Designing a nanobody against an ArsR-type protein

The target is a bacterial HTH ArsR-type domain-containing protein, where HTH stands for helix-turn-helix. The sequence used may be one domain of it.

Target sequence: MRPLIHPAIDDVRPEAILHALSDPARAAIFARIMRAGCVEACSALAAVGDRVIPKSSLSNHFKILREAGLIRSERAGVEVRNHSRWDEIEARFPGLLPGIINAYAATPAGNADGIAALDDD

The site is largely helical, with adjoining loops, and mixes nonpolar, polar and charged residues. The binder is a nanobody, a single antibody domain with three variable loops, CDR1, CDR2 and CDR3.

Starting nanobody: DVQLVESGGGLVQAGGSLRVSCAASGRTSSIYISGWFRQAPGKEREFVAAIIYSGDTTYYADSVKGRFTISRDSAKNTVYLQMNSLKPEDTAVYYCAAELVLLNGNPSDPSEYQYWGQGTQVTVSS

None of these nanobodies has been made or tested, so all structures and binding outcomes are predictions. Residues are numbered sequentially along each chain, not by an antibody scheme. Each trial applies several swaps to the reference, the best nanobody so far.

Trial 1. The swaps are arginine 27 to asparagine and tyrosine 32 to asparagine in CDR1, with leucine 100 to glutamine and leucine 103 to arginine in CDR3. The starting nanobody has no reliable placement on the target, so the old residues have no assignable partners. The variant ranks lower. Its placement is also uncertain, leaving no contacts to explain the result.

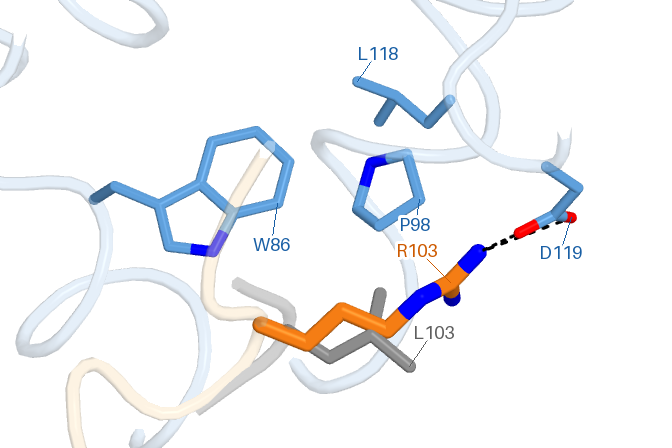
Leucine 103 to arginine, with the old binder laid onto the new pose, the old side chain gray, the new one orange, and target Trp86, Pro98, Leu118 and Asp119 blue. Throughout, dashed lines are the polar contacts of just the one model drawn; a bond that most other predictions lack is treated as absent in the text.

Trial 2. Three CDR3 positions change, again without known contacts: valine 101 to isoleucine, leucine 103 to isoleucine and glutamine 114 to tryptophan. Predicted binding is weaker. The added nonpolar bulk does not settle the nanobody in a trustworthy position.

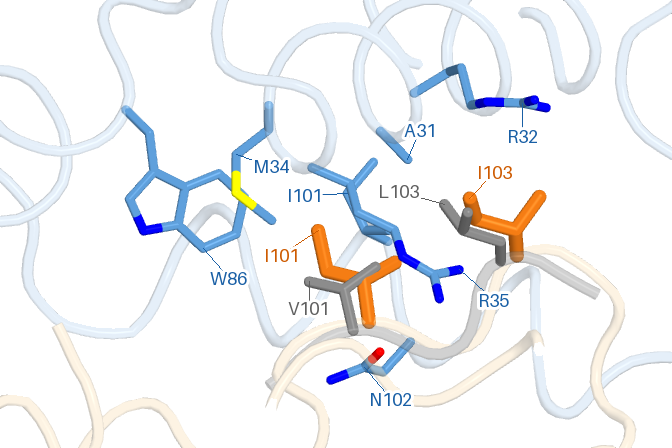
Valine 101 and leucine 103, each to isoleucine, with target Ala31, Arg35, Trp86 and Asn102.

Trial 3. Threonine 28 to isoleucine in CDR1 joins leucine 103 to alanine, asparagine 104 to serine and glutamine 114 to glutamate in CDR3. This combination scores below the reference. With two CDR3 side chains shortened and a negative charge added, the binding geometry remains unresolved.

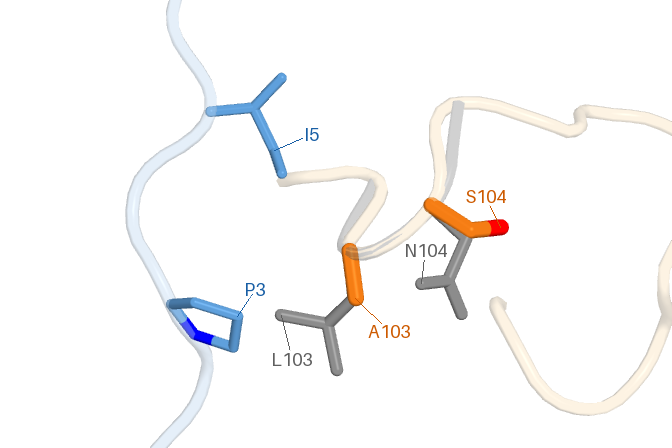
Leucine 103 to alanine and asparagine 104 to serine, with target Pro3 and Ile5 and the old binder laid onto the new pose.

Trial 4. CDR1 takes tyrosine 32 to phenylalanine, removing a hydroxyl, while CDR3 takes leucine 102 to phenylalanine, leucine 103 to arginine and serine 111 to glycine. Together they are expected to hurt. No dependable interface emerges to show why.

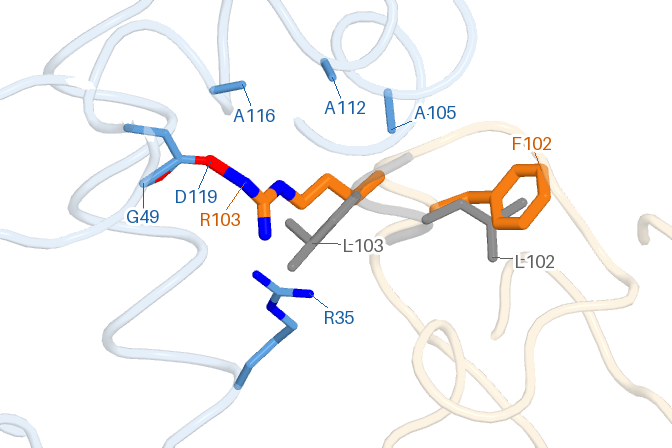
Leucine 103 to arginine and leucine 102 to phenylalanine, with target Arg35, Gly49, Ala105 and Asp119.

Trial 5. Tyrosine 32 to arginine puts a charge in CDR1, and valine 101 to leucine and leucine 102 to tyrosine enlarge neighboring CDR3 residues. By the model, this nanobody is less likely to bind. Where it would sit is still unclear.

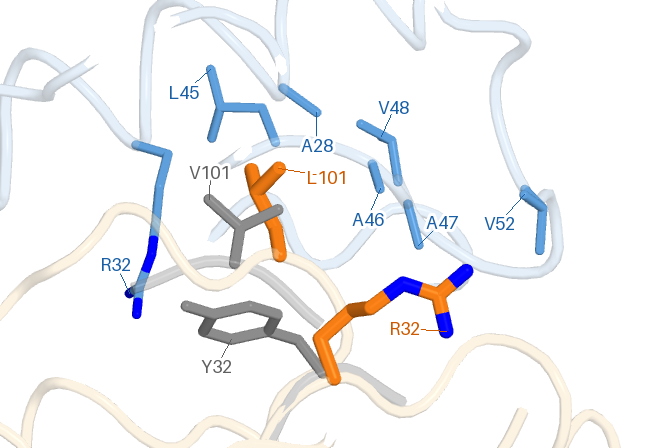
Valine 101 to leucine and tyrosine 32 to arginine, with target Ala28, Arg32 and Val48 and the old binder laid onto the new pose.

Trial 6. All the swaps fall in CDR3: leucine 102 to histidine, leucine 103 to isoleucine, glycine 105 to asparagine and tyrosine 113 to valine. The variant ranks lower and cannot be placed reliably, so the starting nanobody remains the reference.

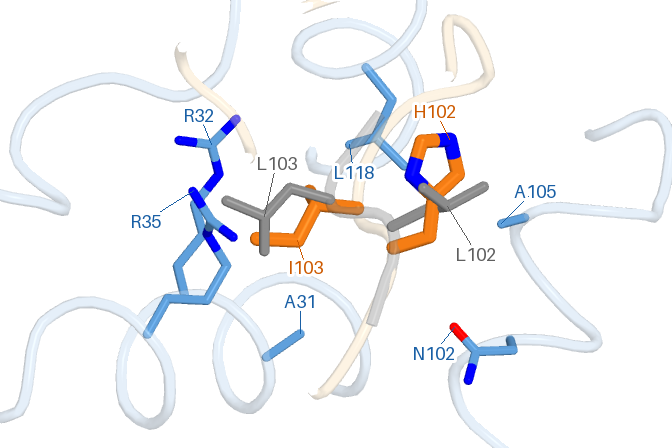
Leucine 103 to isoleucine and leucine 102 to histidine, with target Ala31, Arg35 and Asn102.

Trial 7. Serine 29 to threonine, serine 30 to arginine and isoleucine 33 to valine in CDR1 accompany leucine 100 to alanine in CDR3. None of the old residues has a defined partner. The variant ranks far higher and becomes the reference. An interface now appears: binder Arg30 forms a salt bridge, a pairing of opposite charges, with target Asp87, and the backbone of binder Ala100 hydrogen-bonds to target Asn102. Binder Thr29 and Val33 only graze target Glu90 and Asn102, respectively. The charge pair may orient CDR1 while the small alanine lets the CDR3 backbone approach, though no swap is tested alone.

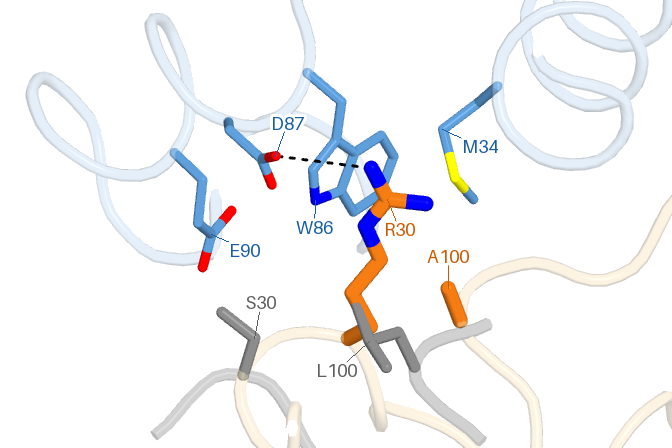
Leucine 100 to alanine and serine 30 to arginine, with target Met34, Trp86, Asp87 and Glu90.

Trial 8. Arginine 27 to phenylalanine replaces a CDR1 residue salt-bridged to target Asp87. In CDR3, glycine 105 to leucine alters a residue brushing target Tyr104 and Ala105, and glutamine 114 to tyrosine alters one resting against target Arg35. Predicted binding is far weaker, and the placement becomes unreliable. Crowding by the larger CDR3 side chains is possible, but cannot be separated from the change in CDR1.

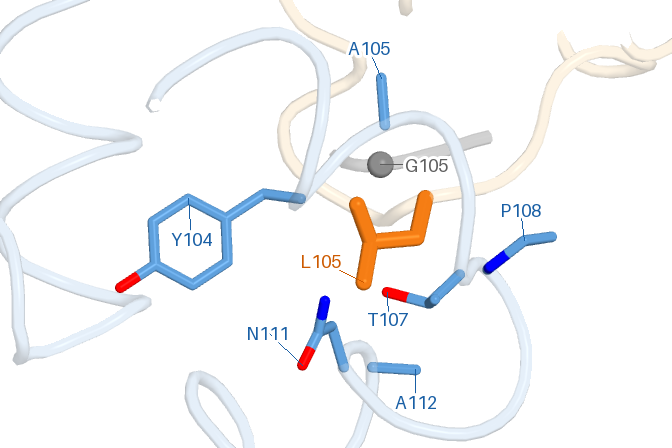
Glycine 105 to leucine, with target Tyr104, Ala105, Thr107 and Pro108.

Trial 9. The swaps are arginine 30 to asparagine, tyrosine 32 to lysine, alanine 100 to isoleucine and leucine 102 to isoleucine. In the reference, Arg30 pairs with target Asp87, while Tyr32 hydrogen-bonds to target Glu90 and lies against target Glu90, Gly95 and Pro98. Both CDR3 residues bond through their backbones to target Asn102. The variant scores far below the reference and has no dependable pose. Asparagine cannot keep the salt bridge, lysine lacks a flat ring, and isoleucine branches close to the backbone, so several contacts may fail together.

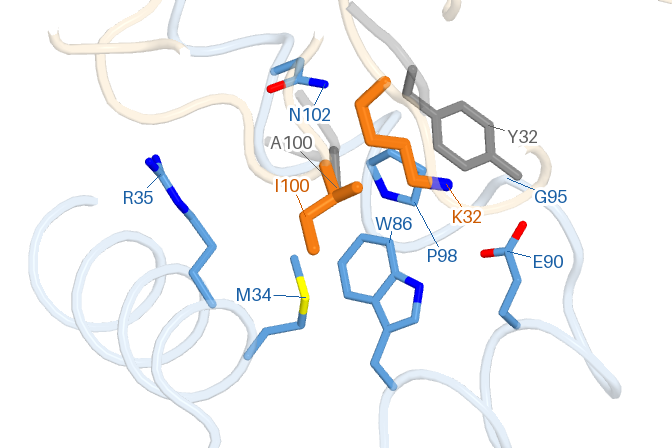
Tyrosine 32 to lysine and alanine 100 to isoleucine, laid onto the earlier pose, with target Trp86, Glu90, Pro98 and Asn102.

Trial 10. Threonine 57 to arginine changes a CDR2 residue with no lasting target contact. In CDR3, glutamate 99 to valine replaces a salt-bridge partner of target Arg35, and leucine 103 to tyrosine changes a residue nestled against target Ala31, Arg32 and Arg35. The set is expected to help and is carried forward. Binder Arg57 hydrogen-bonds to the backbone of target Ala105 and Ala106, and binder Tyr103 lies against target Ala31 and Gly49. Binder Val99 makes no steady contact, but the backbones of binder Ser111 and Tyr113 now bond to target Arg35. These bonds and the long reach of the new arginine plausibly outweigh the lost salt bridge.

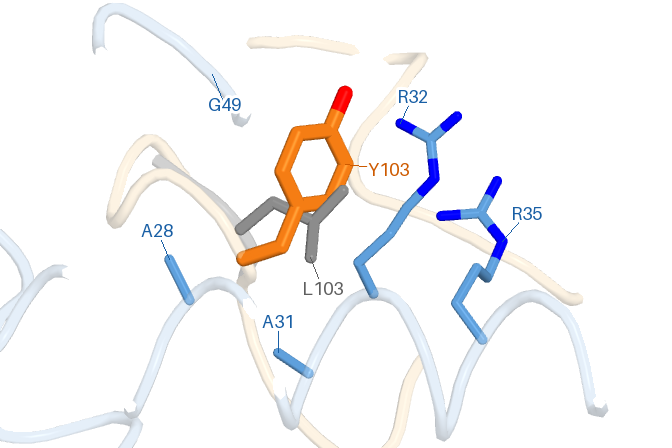
Leucine 103 to tyrosine, with target Ala31, Arg32, Arg35 and Gly49.

Trial 11. Each loop takes one swap: arginine 30 to asparagine, isoleucine 52 to leucine and glutamate 112 to tyrosine. Beforehand, Arg30 touches target Met34 and pairs with target Asp87, Ile52 leans on target Asn102, and the Glu112 backbone bonds to target Arg35. The model finds the variant far less likely to bind and cannot place it with confidence. Both trials that remove binder Arg30 lose the pose, suggesting that its salt bridge matters, although each includes other swaps.

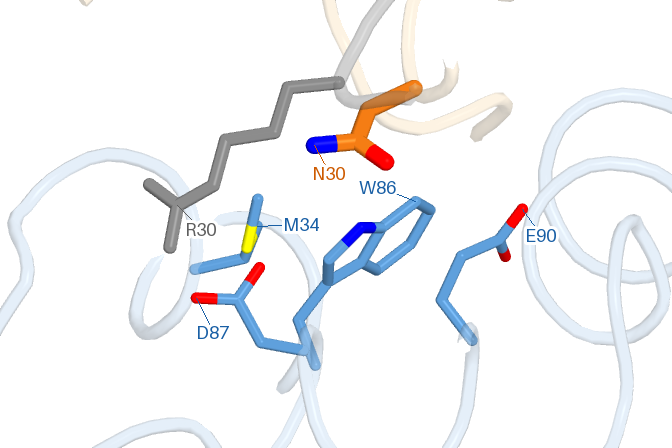
Arginine 30 to asparagine, laid onto the earlier pose, with target Met34, Trp86, Asp87 and Glu90.

Trial 12. CDR3 receives glycine 105 to alanine, glutamate 112 to leucine and glutamine 114 to asparagine. The glycine skims target Ala105 and Ala106, and the other two contact target Arg35. This nanobody ranks far lower, and its pose shifts. Binder Asn114 bonds to the backbone of target Arg35, but binder positions 111 and 112 lose their backbone bonds to that arginine. Packing is also lost between binder Tyr32 and target Gly95, and between binder Val101 and target Pro98. A disturbance around the arginine may thus spread across the interface.

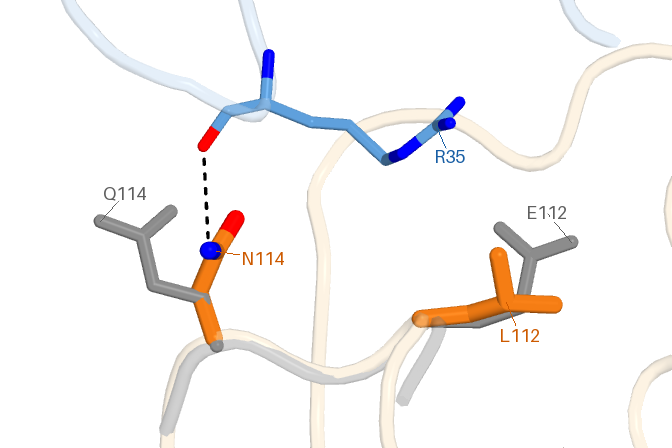
Glutamine 114 to asparagine and glutamate 112 to leucine, with target Arg35 and the old binder laid onto the new pose.

Trial 13. Tyrosine 59 to valine replaces a CDR2 residue that bonds to the backbone of target Ala106 and rests on target Pro108. Tyrosine 103 to methionine changes the residue against target Ala31 and Gly49, and glycine 105 to glutamate the one skimming target Ala105 and Ala106. Predicted binding is weaker. New contacts do form: binder Met103 lies along target Ala31, Arg32 and Arg35, binder Glu105 pairs with target Arg51 and touches target Tyr104, and binder Ala100 meets target Met34. Binder Val59, however, scarcely reaches the target, and losing the tyrosine's ring and hydrogen bond may cost more than these gains return.

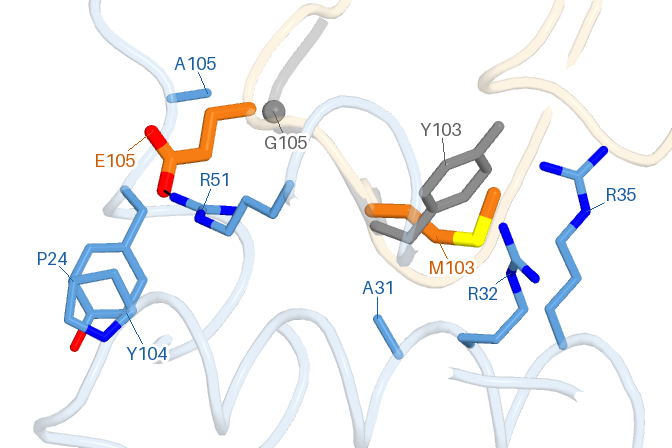
Tyrosine 103 to methionine and glycine 105 to glutamate, with target Ala31, Arg35, Arg51 and Tyr104.

Trial 14. The swaps are arginine 27 to proline, serine 54 to isoleucine and glycine 105 to serine. In the reference, Arg27 pairs with target Asp87, Ser54 in CDR2 grazes target Gly99, and Gly105 brushes target Ala105 and Ala106. The variant scores above the reference and replaces it. Binder Ile54 covers target Gly95, Pro98 and Gly99, a likely source of the gain, since glycines leave a helix surface open to a nonpolar side chain. Binder Ser105 makes only light contact. Binder Pro27 has no steady partner and Ile52 no longer rests on target Asn102, so both lost contacts appear dispensable here.

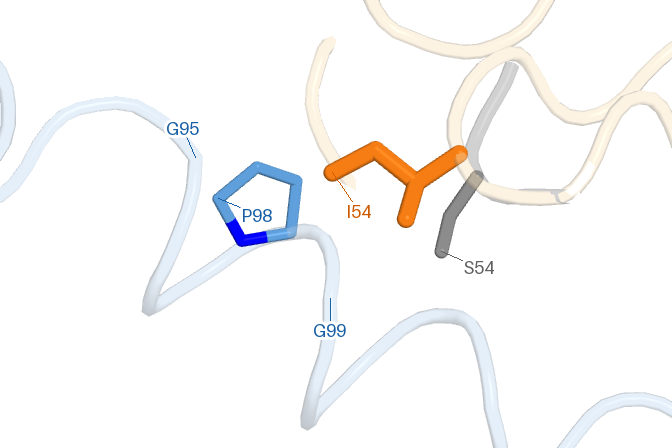
Serine 54 to isoleucine, with target Gly95, Pro98 and Gly99.

Trial 15. Threonine 29 to histidine changes a residue whose backbone bonds to target Trp86. Threonine 58 to aspartate and serine 105 to tryptophan change residues in light contact, the first with target Pro108 and the second with target Tyr104 through Ala106. These swaps are expected to hurt greatly, and no reliable pose remains. Tryptophan may be too large here, since light contact need not mean spare room, but either other swap could be responsible.

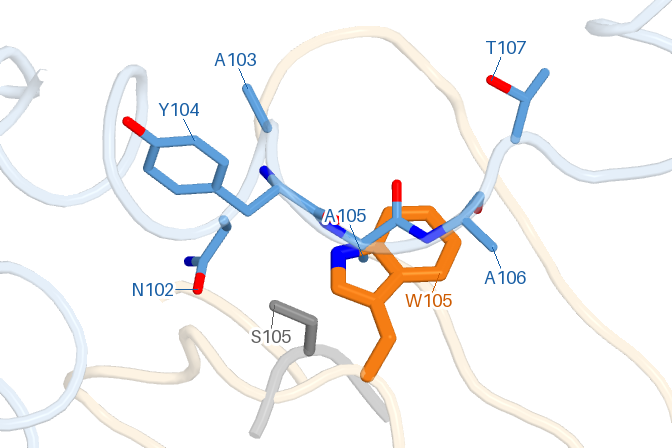
Serine 105 to tryptophan, laid onto the earlier pose, with target Tyr104, Ala105 and Ala106.

Trial 16. Threonine 29 to serine comes with alanine 100 to phenylalanine, asparagine 104 to serine and proline 110 to serine. Binder Thr29 and Ala100 both contact target Trp86, and the alanine also bonds to target Asn102. Binder Asn104 lies against target Gly49 and Asp50, hydrogen-bonding to the aspartate's backbone and side chain, while binder Pro110 has no steady partner. Predicted binding is far weaker, with the placement uncertain. Phenylalanine probably crowds the space beside target Trp86, consistent with the unreliable poses for leucine, glutamine and isoleucine at binder position 100. Shortening binder Asn104 may add to the loss.

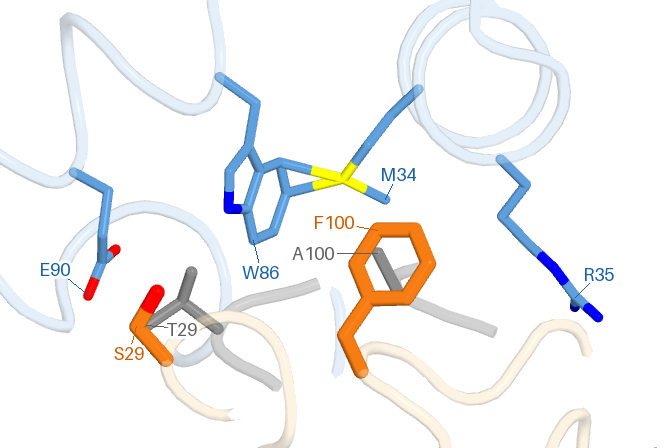
Alanine 100 to phenylalanine and threonine 29 to serine, with target Met34, Arg35, Trp86 and Glu90.

Trial 17. Tyrosine 59 to tryptophan, serine 111 to threonine and glutamate 112 to aspartate each preserve the side chain's chemical class. The tyrosine contacts target Ala106 and Pro108, and the other two bond through their backbones to target Arg35. The variant ranks far lower. Binder Asp112 gains a salt bridge to target Arg35 and some packing appears elsewhere, but binder Trp59 hardly meets the target and Thr111 loses contact. Binder Arg30, Tyr32 and Arg57 also lose contacts with target Met34, Gly95 and Ala105, respectively. Exact shape seems to matter more here than chemical resemblance.

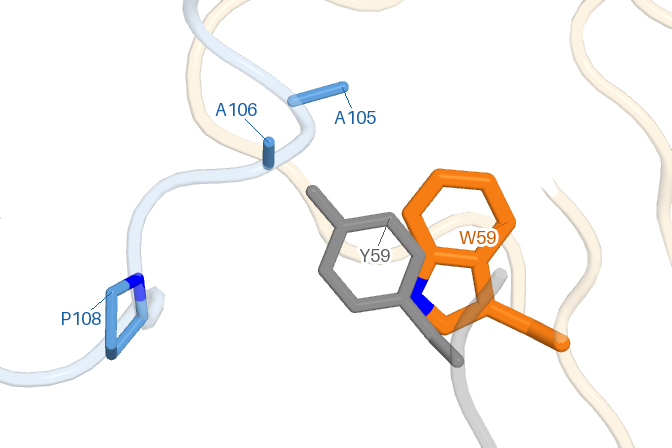
Tyrosine 59 to tryptophan, with target Ala105, Ala106 and Pro108.

The best design is that of trial 14, which also carries the swaps of trials 7 and 10. It ranks far higher than the start and has a confidently predicted interface.

Final nanobody: DVQLVESGGGLVQAGGSLRVSCAASGPTTRIYVSGWFRQAPGKEREFVAAIIYIGDRTYYADSVKGRFTISRDSAKNTVYLQMNSLKPEDTAVYYCAAVAVLYNSNPSDPSEYQYWGQGTQVTVSS

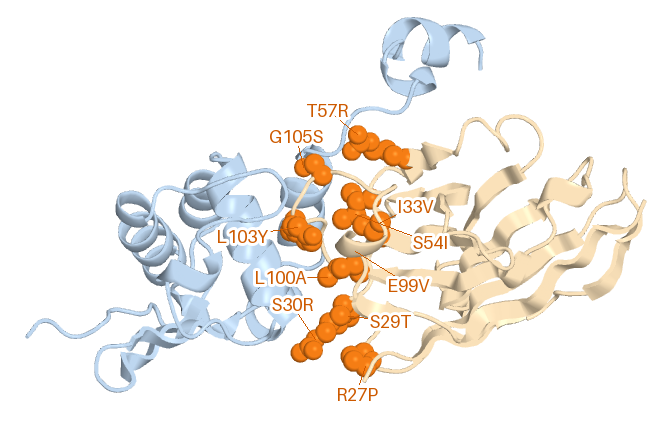
The final complex, with the target pale blue, the binder pale orange and side chains that differ from the start as orange spheres.

The predictions favor a binder that engages this target with all three loops, although grouped swaps make each residue's importance an inference. In CDR1, they favor a long positive side chain at 30 for target Asp87, and tyrosine at 32 to cover target Trp86, Gly95 and Pro98 and bond to target Glu90. In CDR2, they favor nonpolar isoleucine at 54 against the target's glycine and proline patch, with arginine at 57 and tyrosine at 59 reaching the backbone around target Ala106.

In CDR3, the favored pattern is a small residue at 100 and a nonpolar valine at 101 beside target Trp86, with the backbone at 100 and 102 bonding to target Asn102. Binder Tyr103 supplies a ring against target Ala31, Arg35 and Gly49, and binder Asn104 an amide for target Asp50. Binder Gln114 and the backbone at 111 and 112 hold target Arg35. The predictions argue against bulk at binder positions 100 and 105, replacing binder Arg30 or Tyr59, and trading well-placed backbone hydrogen bonds for a new salt bridge.